How does a small helical protein hold on to a surface where a few exposed hydrophobic side chains lie among amides, charges and open loop backbone? This is the problem posed by a site on a TNase-like domain-containing protein from Mycoplasmopsis. Covering hydrophobic groups is favorable, but polar groups that lose their water need new partners.

Target sequence: MNMKRYLKLFLNFLPFTCLSVAGCRQQIINPQLNQVFDVKWHYQVVDGDTLYFTNDTIKQGVRFFGIDTPEIFKGKNNQHLALLENYYGQKAKNYLYNLTYQKNIKIKYITKDKYNRWICKVYSAEGNDLAFELVKQGFARVSYISIDYHAKYYWVNNKEQKEYFWKLNQLQNEAQQNKRGFWKEKNINLVFNKN

Starting design, an 80-residue minibinder: QDDDADDDDMDAADLDQPMNYQELEANMSPADRAKFMQLQQQLSQLGNSGSDSEEDEQEQESIEKKLLKLLRKAKREAQQ

In silico complex, binder last:
Amino acid sequence: MNMKRYLKLFLNFLPFTCLSVAGCRQQIINPQLNQVFDVKWHYQVVDGDTLYFTNDTIKQGVRFFGIDTPEIFKGKNNQHLALLENYYGQKAKNYLYNLTYQKNIKIKYITKDKYNRWICKVYSAEGNDLAFELVKQGFARVSYISIDYHAKYYWVNNKEQKEYFWKLNQLQNEAQQNKRGFWKEKNINLVFNKN
Amino acid sequence: QDDDADDDDMDAADLDQPMNYQELEANMSPADRAKFMQLQQQLSQLGNSGSDSEEDEQEQESIEKKLLKLLRKAKREAQQ
Repeated sequence: MNMKRYLKLFLNFLPFTCLSVAGCRQQIINPQLNQVFDVKWHYQVVDGDTLYFTNDTIKQGVRFFGIDTPEIFKGKNNQHLALLENYYGQKAKNYLYNLTYQKNIKIKYITKDKYNRWICKVYSAEGNDLAFELVKQGFARVSYISIDYHAKYYWVNNKEQKEYFWKLNQLQNEAQQNKRGFWKEKNINLVFNKN
Repeated sequence: QDDDADDDDMDAADLDQPMNYQELEANMSPADRAKFMQLQQQLSQLGNSGSDSEEDEQEQESIEKKLLKLLRKAKREAQQ
């Protein structure tokens, strides 16, 4: 089966519903690099590095570019969390929630993951980069960003994104040196199950 | 007198491997696992409180110590 025929069949199942209803929405579903979206405060903070916003009837997942927060307990699934992981995950979620409560944000599209979440820089109403705030306070670590083509993670290969990588690492080093947030723990494996 | 307390030098290092925690939890008695889960729920509620007071940090450390004690107990019992 060639790729063109597969793509044609795939589109035939989707276009009857999507094109008739979502004609204007196709523009917001396929954002371009560095496109900025103003998001009204009705978005949902899911955990420390993930939020959802709704435009009309579509929910769009957003993950913060270049960081990872400890995972939270999500109920009845087979999660294997480190001993303190959920604790620090809940603190990271609450920190983000308090920074964003009843405030509009701006998101800047970078890419998307295999789950169709947008990977974005996220800015407060005051213009502060929220990933920087999370890393600076020790609620997030630098992750999913690399200056090496190592494989599965976003490889930064332009000047702006390399500068973002350097800034995140600078803030992480400061948080580590000052033992902020989860960096007060002597062993990070109590906080993150996976490296 | 308190024989269980003399194991406390063992082993934050041994317990900080992810697989160690999961294996030890699986080896707990039902009563100990229920207590472990209760402590994890208390810790989760503490993390979700929105407070960063010194009292909350002391409570987190107290709960962590209890969790580690249960894990050390499970390790001893698994070696029997």

All structures and outcomes here are computed predictions, not measurements, and real binding may differ.

At the start, the binder gathers Y21, F36, L67, L68 and L71 around target L83, and sets L43, L46 and Q60 against target Y87. Each mutant makes one replacement in the best design so far and is compared with it.

## Mutant 1: Q60→F

How does Q60→F, in binder helix 4, change binding to the target?

Result: It leaves predicted binding about as is. Glutamine rests on target Y87 and hydrogen bonds to target K184, whereas phenylalanine lies against target L84, Y87 and Y88. The binder also moves, losing the packing of its Q22 on target H80 and the backbone hydrogen bond from its G47 to target K91. Gains and losses appear to cancel, and Q60 stays.

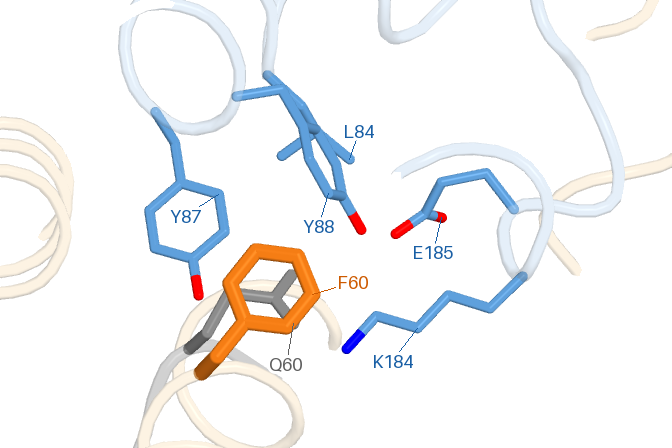
Q60→F with target L84, Y87, Y88, K184 and E185, showing the old side chain in gray, the new one in orange and target residues in blue. Dashes in these pictures mark polar contacts in a single prediction; the description keeps to bonds found in a majority of the models.

## Mutant 2: N48→A

Would N48→A, in binder helix 3, disrupt binding?

Result: No, it is predicted to enhance binding. Asparagine touches target Q90 and hydrogen bonds to target N94 through both side chain and backbone, while alanine keeps only the Q90 contact here. The contacts do not explain the gain, though alanine's strong preference for helices may contribute. A48 is carried forward.

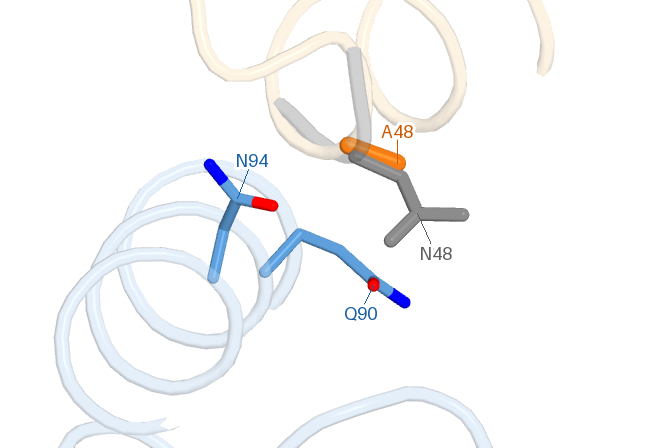
N48→A beside target Q90 and N94.

## Mutant 3: Q22→V

Is Q22→V, in binder helix 2, expected to improve, impair or maintain binding?

Result: It is expected to impair binding. Both side chains touch target H80, but only glutamine hydrogen bonds to the backbone of target L81. Valine has no polar group to offer that loop and is less suited to a helix, either of which could account for the decline. Q22 stays.

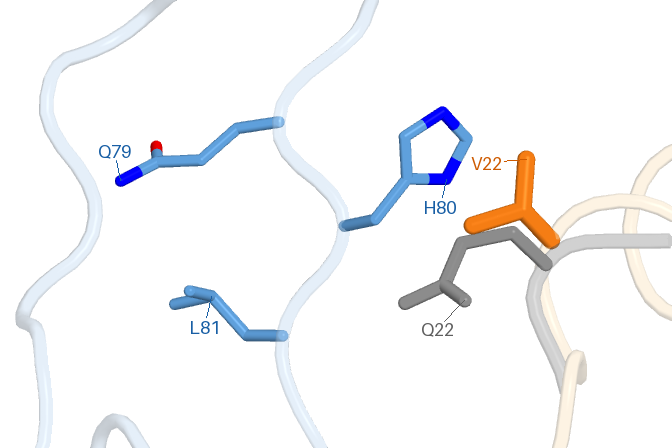
Q22→V beside target Q79, H80 and L81.

## Mutant 4: D11→S

What does D11→S, in binder helix 1, do to binding?

Result: Modelled binding stays much the same. Aspartate forms a salt bridge with target K186, and serine finds no lasting partner. The binder repositions, bringing its M19 against target L190, which may offset the lost charge pair. D11 is retained.

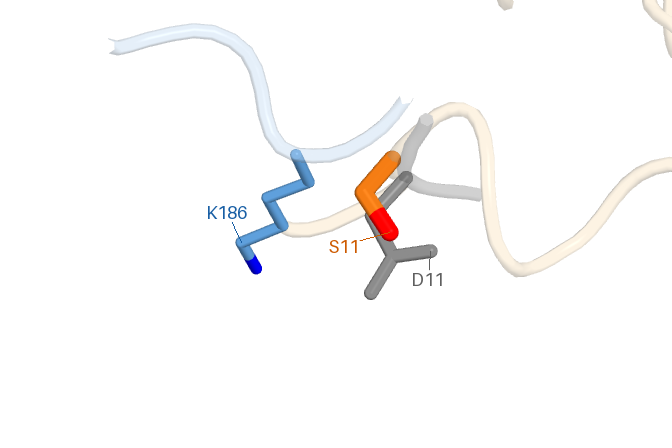
D11→S near target K186.

## Mutant 5: D16→R

Would D16→R, in binder helix 1, disrupt binding?

Result: Yes, predicted binding weakens. Aspartate only grazes target N187 and N189. Arginine brushes N187 alone, and the binder settles differently. The long, positive side chain seems to find nothing useful here, although such faint contacts explain little. The replacement is dropped.

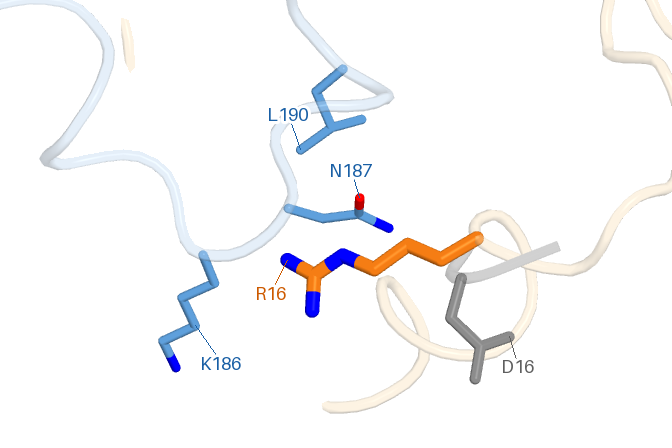
D16→R with target K186, N187 and L190.

## Mutant 6: D16→S

Is D16→S, at the same position, likely to improve, impair or maintain binding?

Result: It is predicted to improve binding. Where aspartate skims target N187 and N189, serine nestles against target L190, and its backbone hydrogen bonds to that of target L83. Binder A13 now meets target N187, and binder Q17 hydrogen bonds to the backbone of target N189 and F192. In exchange, binder Y21 and Q22 stop packing against target A82 and H80, respectively, and binder Q40 loses a hydrogen bond to the target L83 backbone.

Arginine also removes the negative charge yet fares worse, so serine's small size probably matters, letting this stretch approach the target's loops. S16 joins A48 in the best design so far.

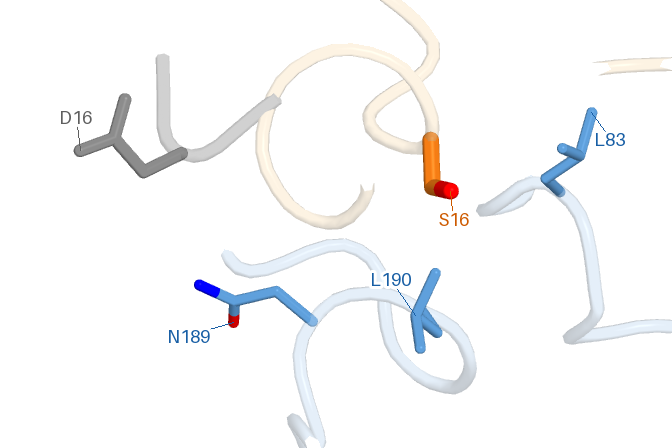
D16→S with target L83, N189 and L190, the old binder overlaid on the new pose.

## Mutant 7: D8→G

How does D8→G, in binder helix 1, change binding?

Result: It erodes predicted binding. Neither residue stays in touch with the target, so contacts give no explanation. Flexible glycine may loosen the helix that presents binder A13 and S16. D8 stays.

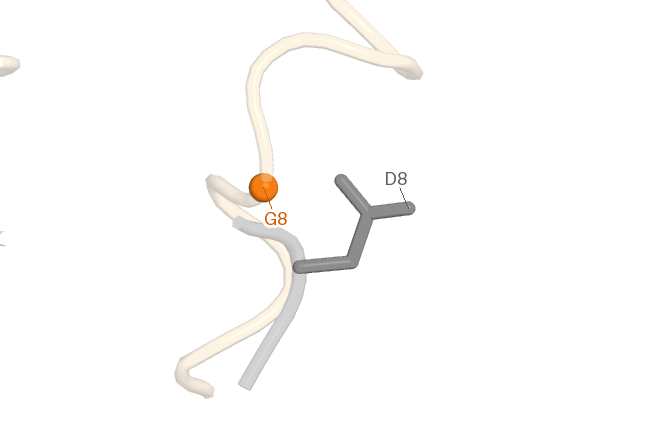
D8→G, with the old binder overlaid on the new pose and no target residue near enough to draw.

## Mutant 8: E61→Y

Would E61→Y, in binder helix 4, disrupt binding?

Result: Yes, predicted binding is severely disrupted. Glutamate has no persistent target contact, yet with tyrosine the binder cannot be placed reliably. The cause is unclear, though a bulky ring may be hard to accommodate at the charged edge of the site. E61 stays.

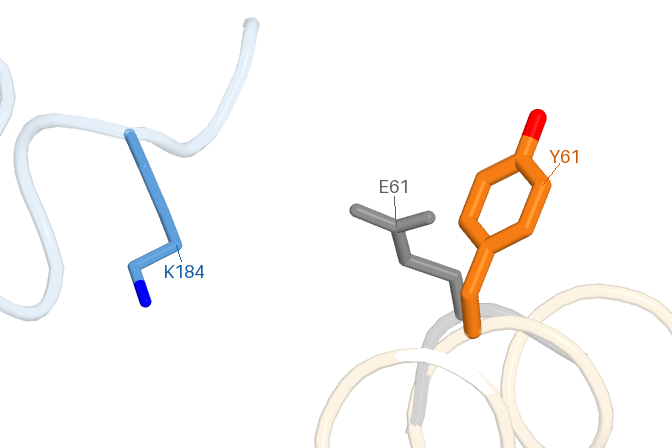
E61→Y near target K184.

## Mutant 9: G47→A

Should G47→A, in binder helix 3, improve, impair or maintain binding?

Result: It is expected to impair binding greatly. Alanine preserves glycine's backbone hydrogen bond to target N94 and adds contact with target Y87 and Q90. However, neighboring binder A48 loses its packing on target Q90 and the backbone hydrogen bond to N94 that it makes in the best design so far. Even a methyl group seems to wedge the binder and target helices apart, so added contact need not mean a better fit. G47 stays.

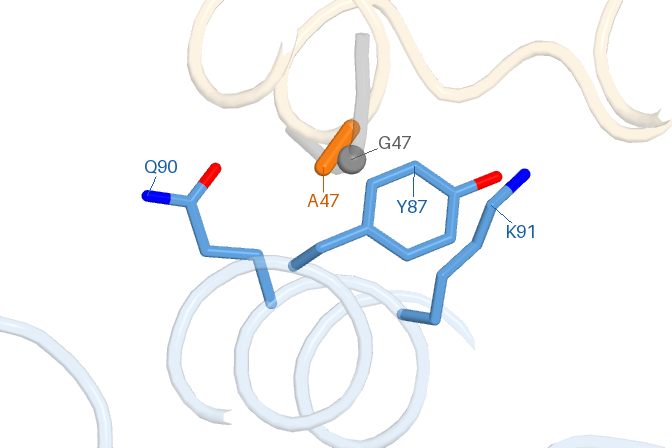
G47→A with target Y87, Q90 and K91.

## Mutant 10: S44→Q

What does S44→Q, in binder helix 3, do to binding?

Result: It sharply erodes predicted binding. Serine hydrogen bonds to target N86, while the glutamine mutant has no dependable bound arrangement. Glutamine can also form hydrogen bonds, so its extra length is the likelier problem where the helices run close together. S44 stays.

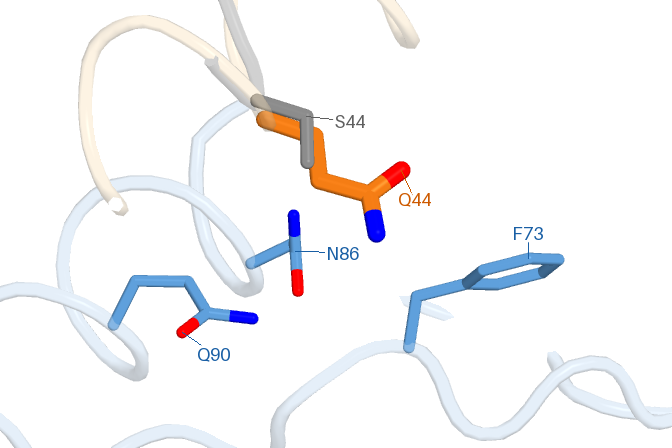
S44→Q with target F73, N86 and Q90.

## Mutant 11: L43→I

Would L43→I, in binder helix 3, disrupt binding?

Result: Yes, computed binding falls steeply. Leucine lies against the ring of target Y87, and with isoleucine the binder's placement becomes uncertain. The two are equal in size and similarly hydrophobic, which points to shape: isoleucine branches next to the backbone and may not fit the same space. L43 stays.

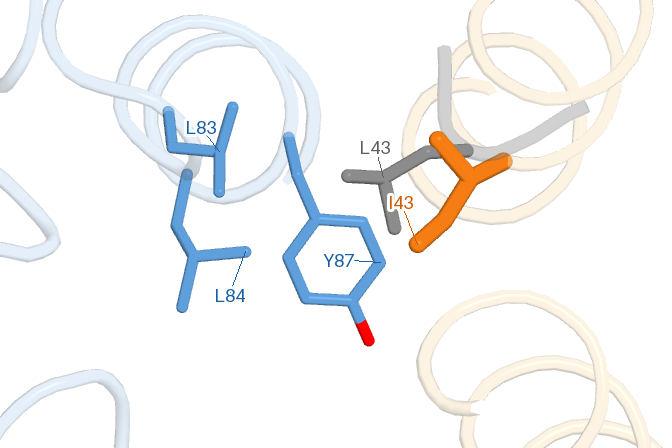
L43→I with target L83, L84 and Y87, the mutant overlaid on the earlier design's pose.

## Mutant 12: L46→F

Is L46→F, in binder helix 3, likely to improve, impair or maintain binding?

Result: It is predicted to impair binding badly. This leucine also presses on target Y87, and phenylalanine yields no trustworthy complex. Aromatic rings can pair well, but a larger, rigid side chain may lack the room to do so here. L46 stays.

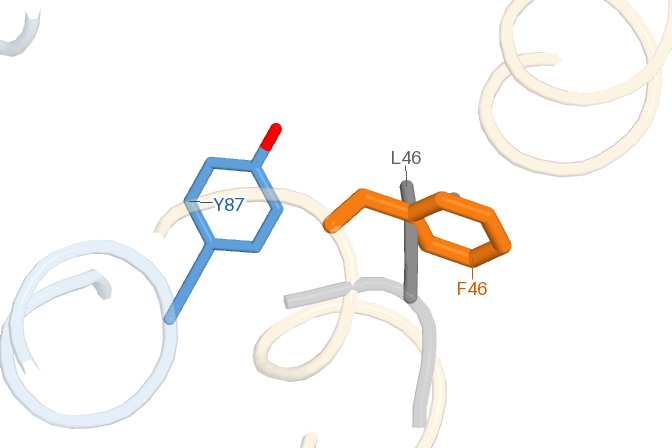
L46→F beside target Y87, the mutant overlaid on the earlier design's pose.

## Mutant 13: D56→L

How does D56→L, in binder helix 4, change binding?

Result: It greatly weakens modelled binding. Aspartate makes glancing contact with target Y87, and leucine makes none that lasts. Hydrogen bonds also vanish between binder Q22 and target H80, and between the binder S51 backbone and target K91. The effect looks indirect: aspartate often stabilizes the beginning of a helix and may help position the preceding loop. D56 stays.

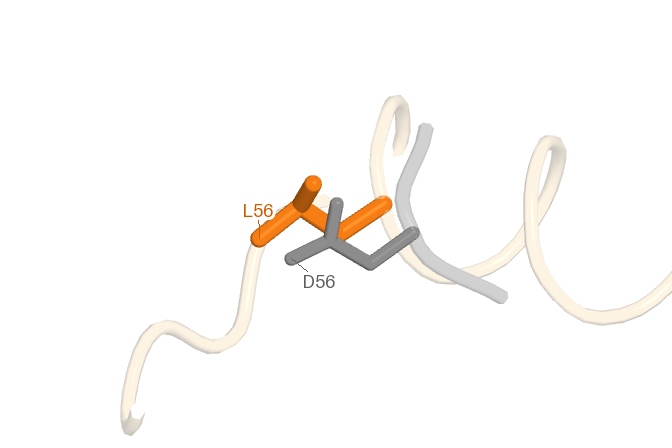
D56→L, with no target residue near enough to draw.

## Mutant 14: E64→K

Would E64→K, in binder helix 4, disrupt binding?

Result: No, it enhances predicted binding. Glutamate rests on target L84 but puts its negative charge near target E185. Lysine keeps the L84 contact and turns that repulsion into a salt bridge, the probable source of the gain. Binder Y21 also regains target A82, and binder Q60 hydrogen bonds to target E185, although binder E61 now lies near that same negative charge. K64 is carried forward with S16 and A48.

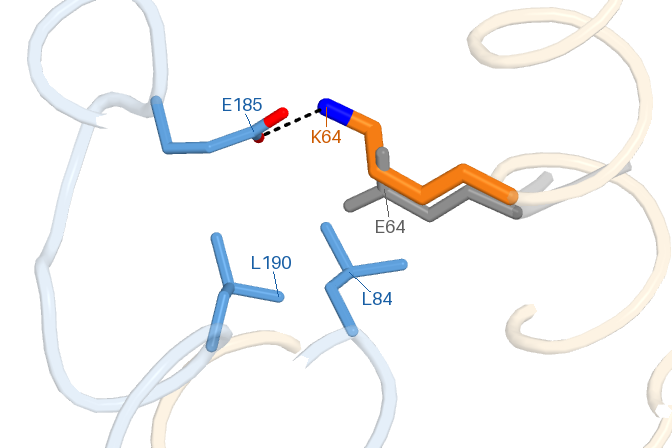
E64→K with target L84, E185 and L190.

## Mutant 15: P18→G

Should P18→G, in binder helix 2, improve, impair or maintain binding?

Result: It is expected to impair binding. Proline fits against target H80, L81 and N193, and glycine holds none of them. Binder S16 loses its backbone bond to target L83 and its contact with target L190, while binder A12 takes over from A13 at target N187. Proline's ring probably supplies both a packing surface and the rigidity that aligns its neighbors. P18 stays.

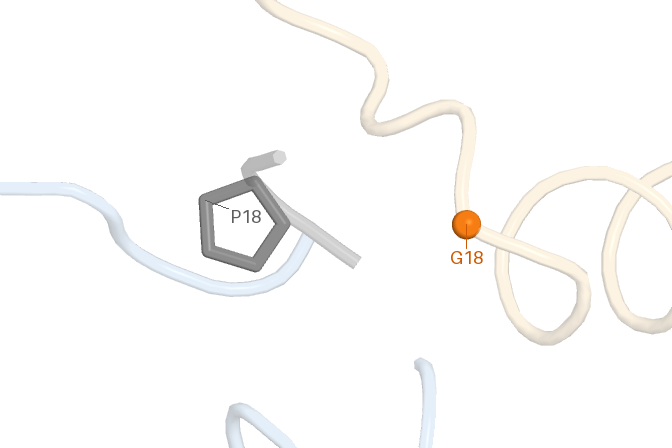
P18→G, with the old binder overlaid on the new pose and no target residue near enough to draw.

## Mutant 16: Y21→I

What does Y21→I, in binder helix 2, do to binding?

Result: It leaves predicted binding roughly unchanged. Tyrosine touches target A82 and L83 and hydrogen bonds to the target L81 backbone. Isoleucine keeps only L83, while binder P18 picks up target A82. Hydrophobic cover for L83 may therefore matter more here than the hydroxyl group. Y21 is retained.

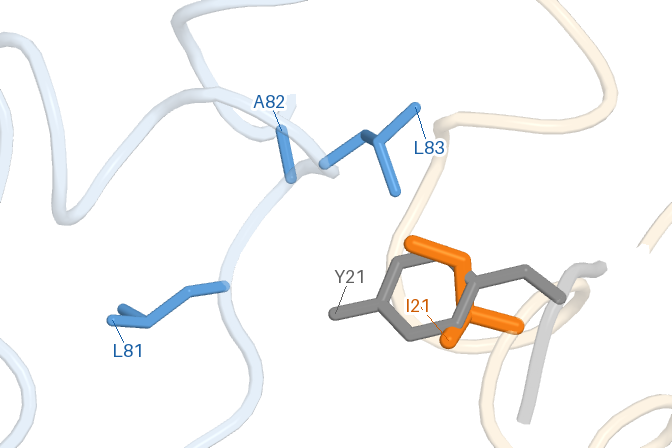
Y21→I with target L81, A82 and L83.

## Mutant 17: K75→R

Would K75→R, in binder helix 4, disrupt binding?

Result: No, modelled binding looks undisturbed. Neither side chain engages the target consistently, and both are positive and comfortable in a helix, so the interface presumably sees little difference. K75 is retained.

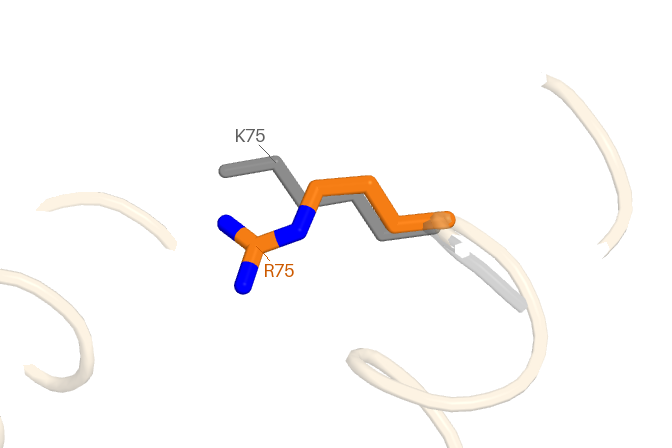
K75→R, with no target residue near enough to draw.

## Mutant 18: L67→F

Is L67→F, in binder helix 4, likely to improve, impair or maintain binding?

Result: It is predicted to impair binding severely. Both residues touch target L83, but with phenylalanine the binder shifts. Binder S16 loses its backbone bond to target L83, binder L15 replaces it against target L190, and binder A13 leaves target N187. The bigger ring seems to overfill the space around L83 and displace helix 1. L67 stays.

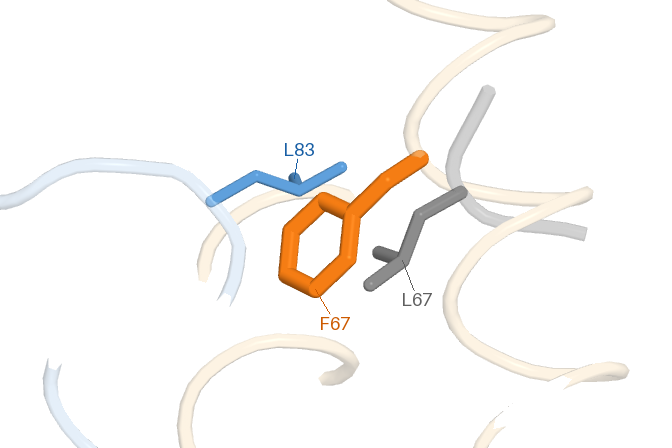
L67→F beside target L83.

## What this target wants

The best design overall is mutant 14, which combines D16→S, N48→A and E64→K. It is predicted to bind far better than the starting design, and its interface is modelled with confidence.

Final sequence: QDDDADDDDMDAADLSQPMNYQELEANMSPADRAKFMQLQQQLSQLGASGSDSEEDEQEQESIKKKLLKLLRKAKREAQQ

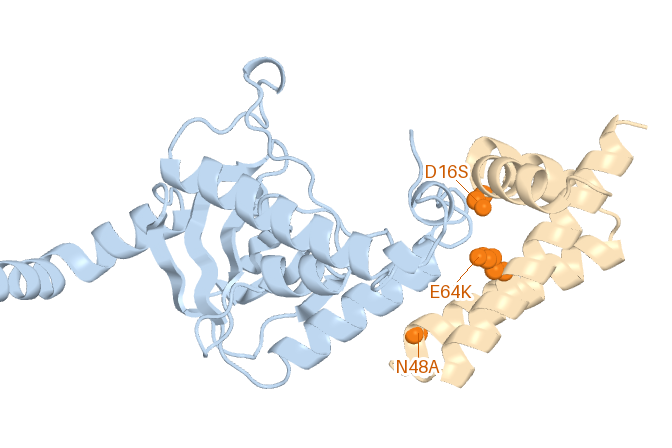
The whole final complex, with the target in pale blue, the binder in pale orange and side chains that differ from the start as orange spheres.

The predictions favor closely fitted hydrophobic cover for target L83 and Y87. Binder Y21, L67, L68 and L71 surround the first, and binder L43, L46 and Q60 meet the second. Leucine is preferred over the alternatives tried at 43, 46 and 67, whereas position 21 tolerates isoleucine and position 60 phenylalanine.

Small side chains are favored where the backbones approach: binder S44, G47 and A48 along the target helix bearing N86 and N94, and binder S16 beside target L83 and L190. Against the target's loops, the binder is best served by rigid P18 and hydrogen-bonding Q22, with Q17 also reaching the target backbone. Binder position 64 favors a positive side chain facing target E185. Binder D9, D52 and E57 pair with target K186, K91 and K184, respectively, though no mutant tests those pairs.

The predictions argue against added bulk at binder positions 16, 44, 46, 47 and 67, branching next to the backbone at 22 and 43, and glycine at 8 or 18. They also discourage trading the binder's acidic D56 and E61 for leucine and tyrosine, since residues with little direct contact can still matter to the fit.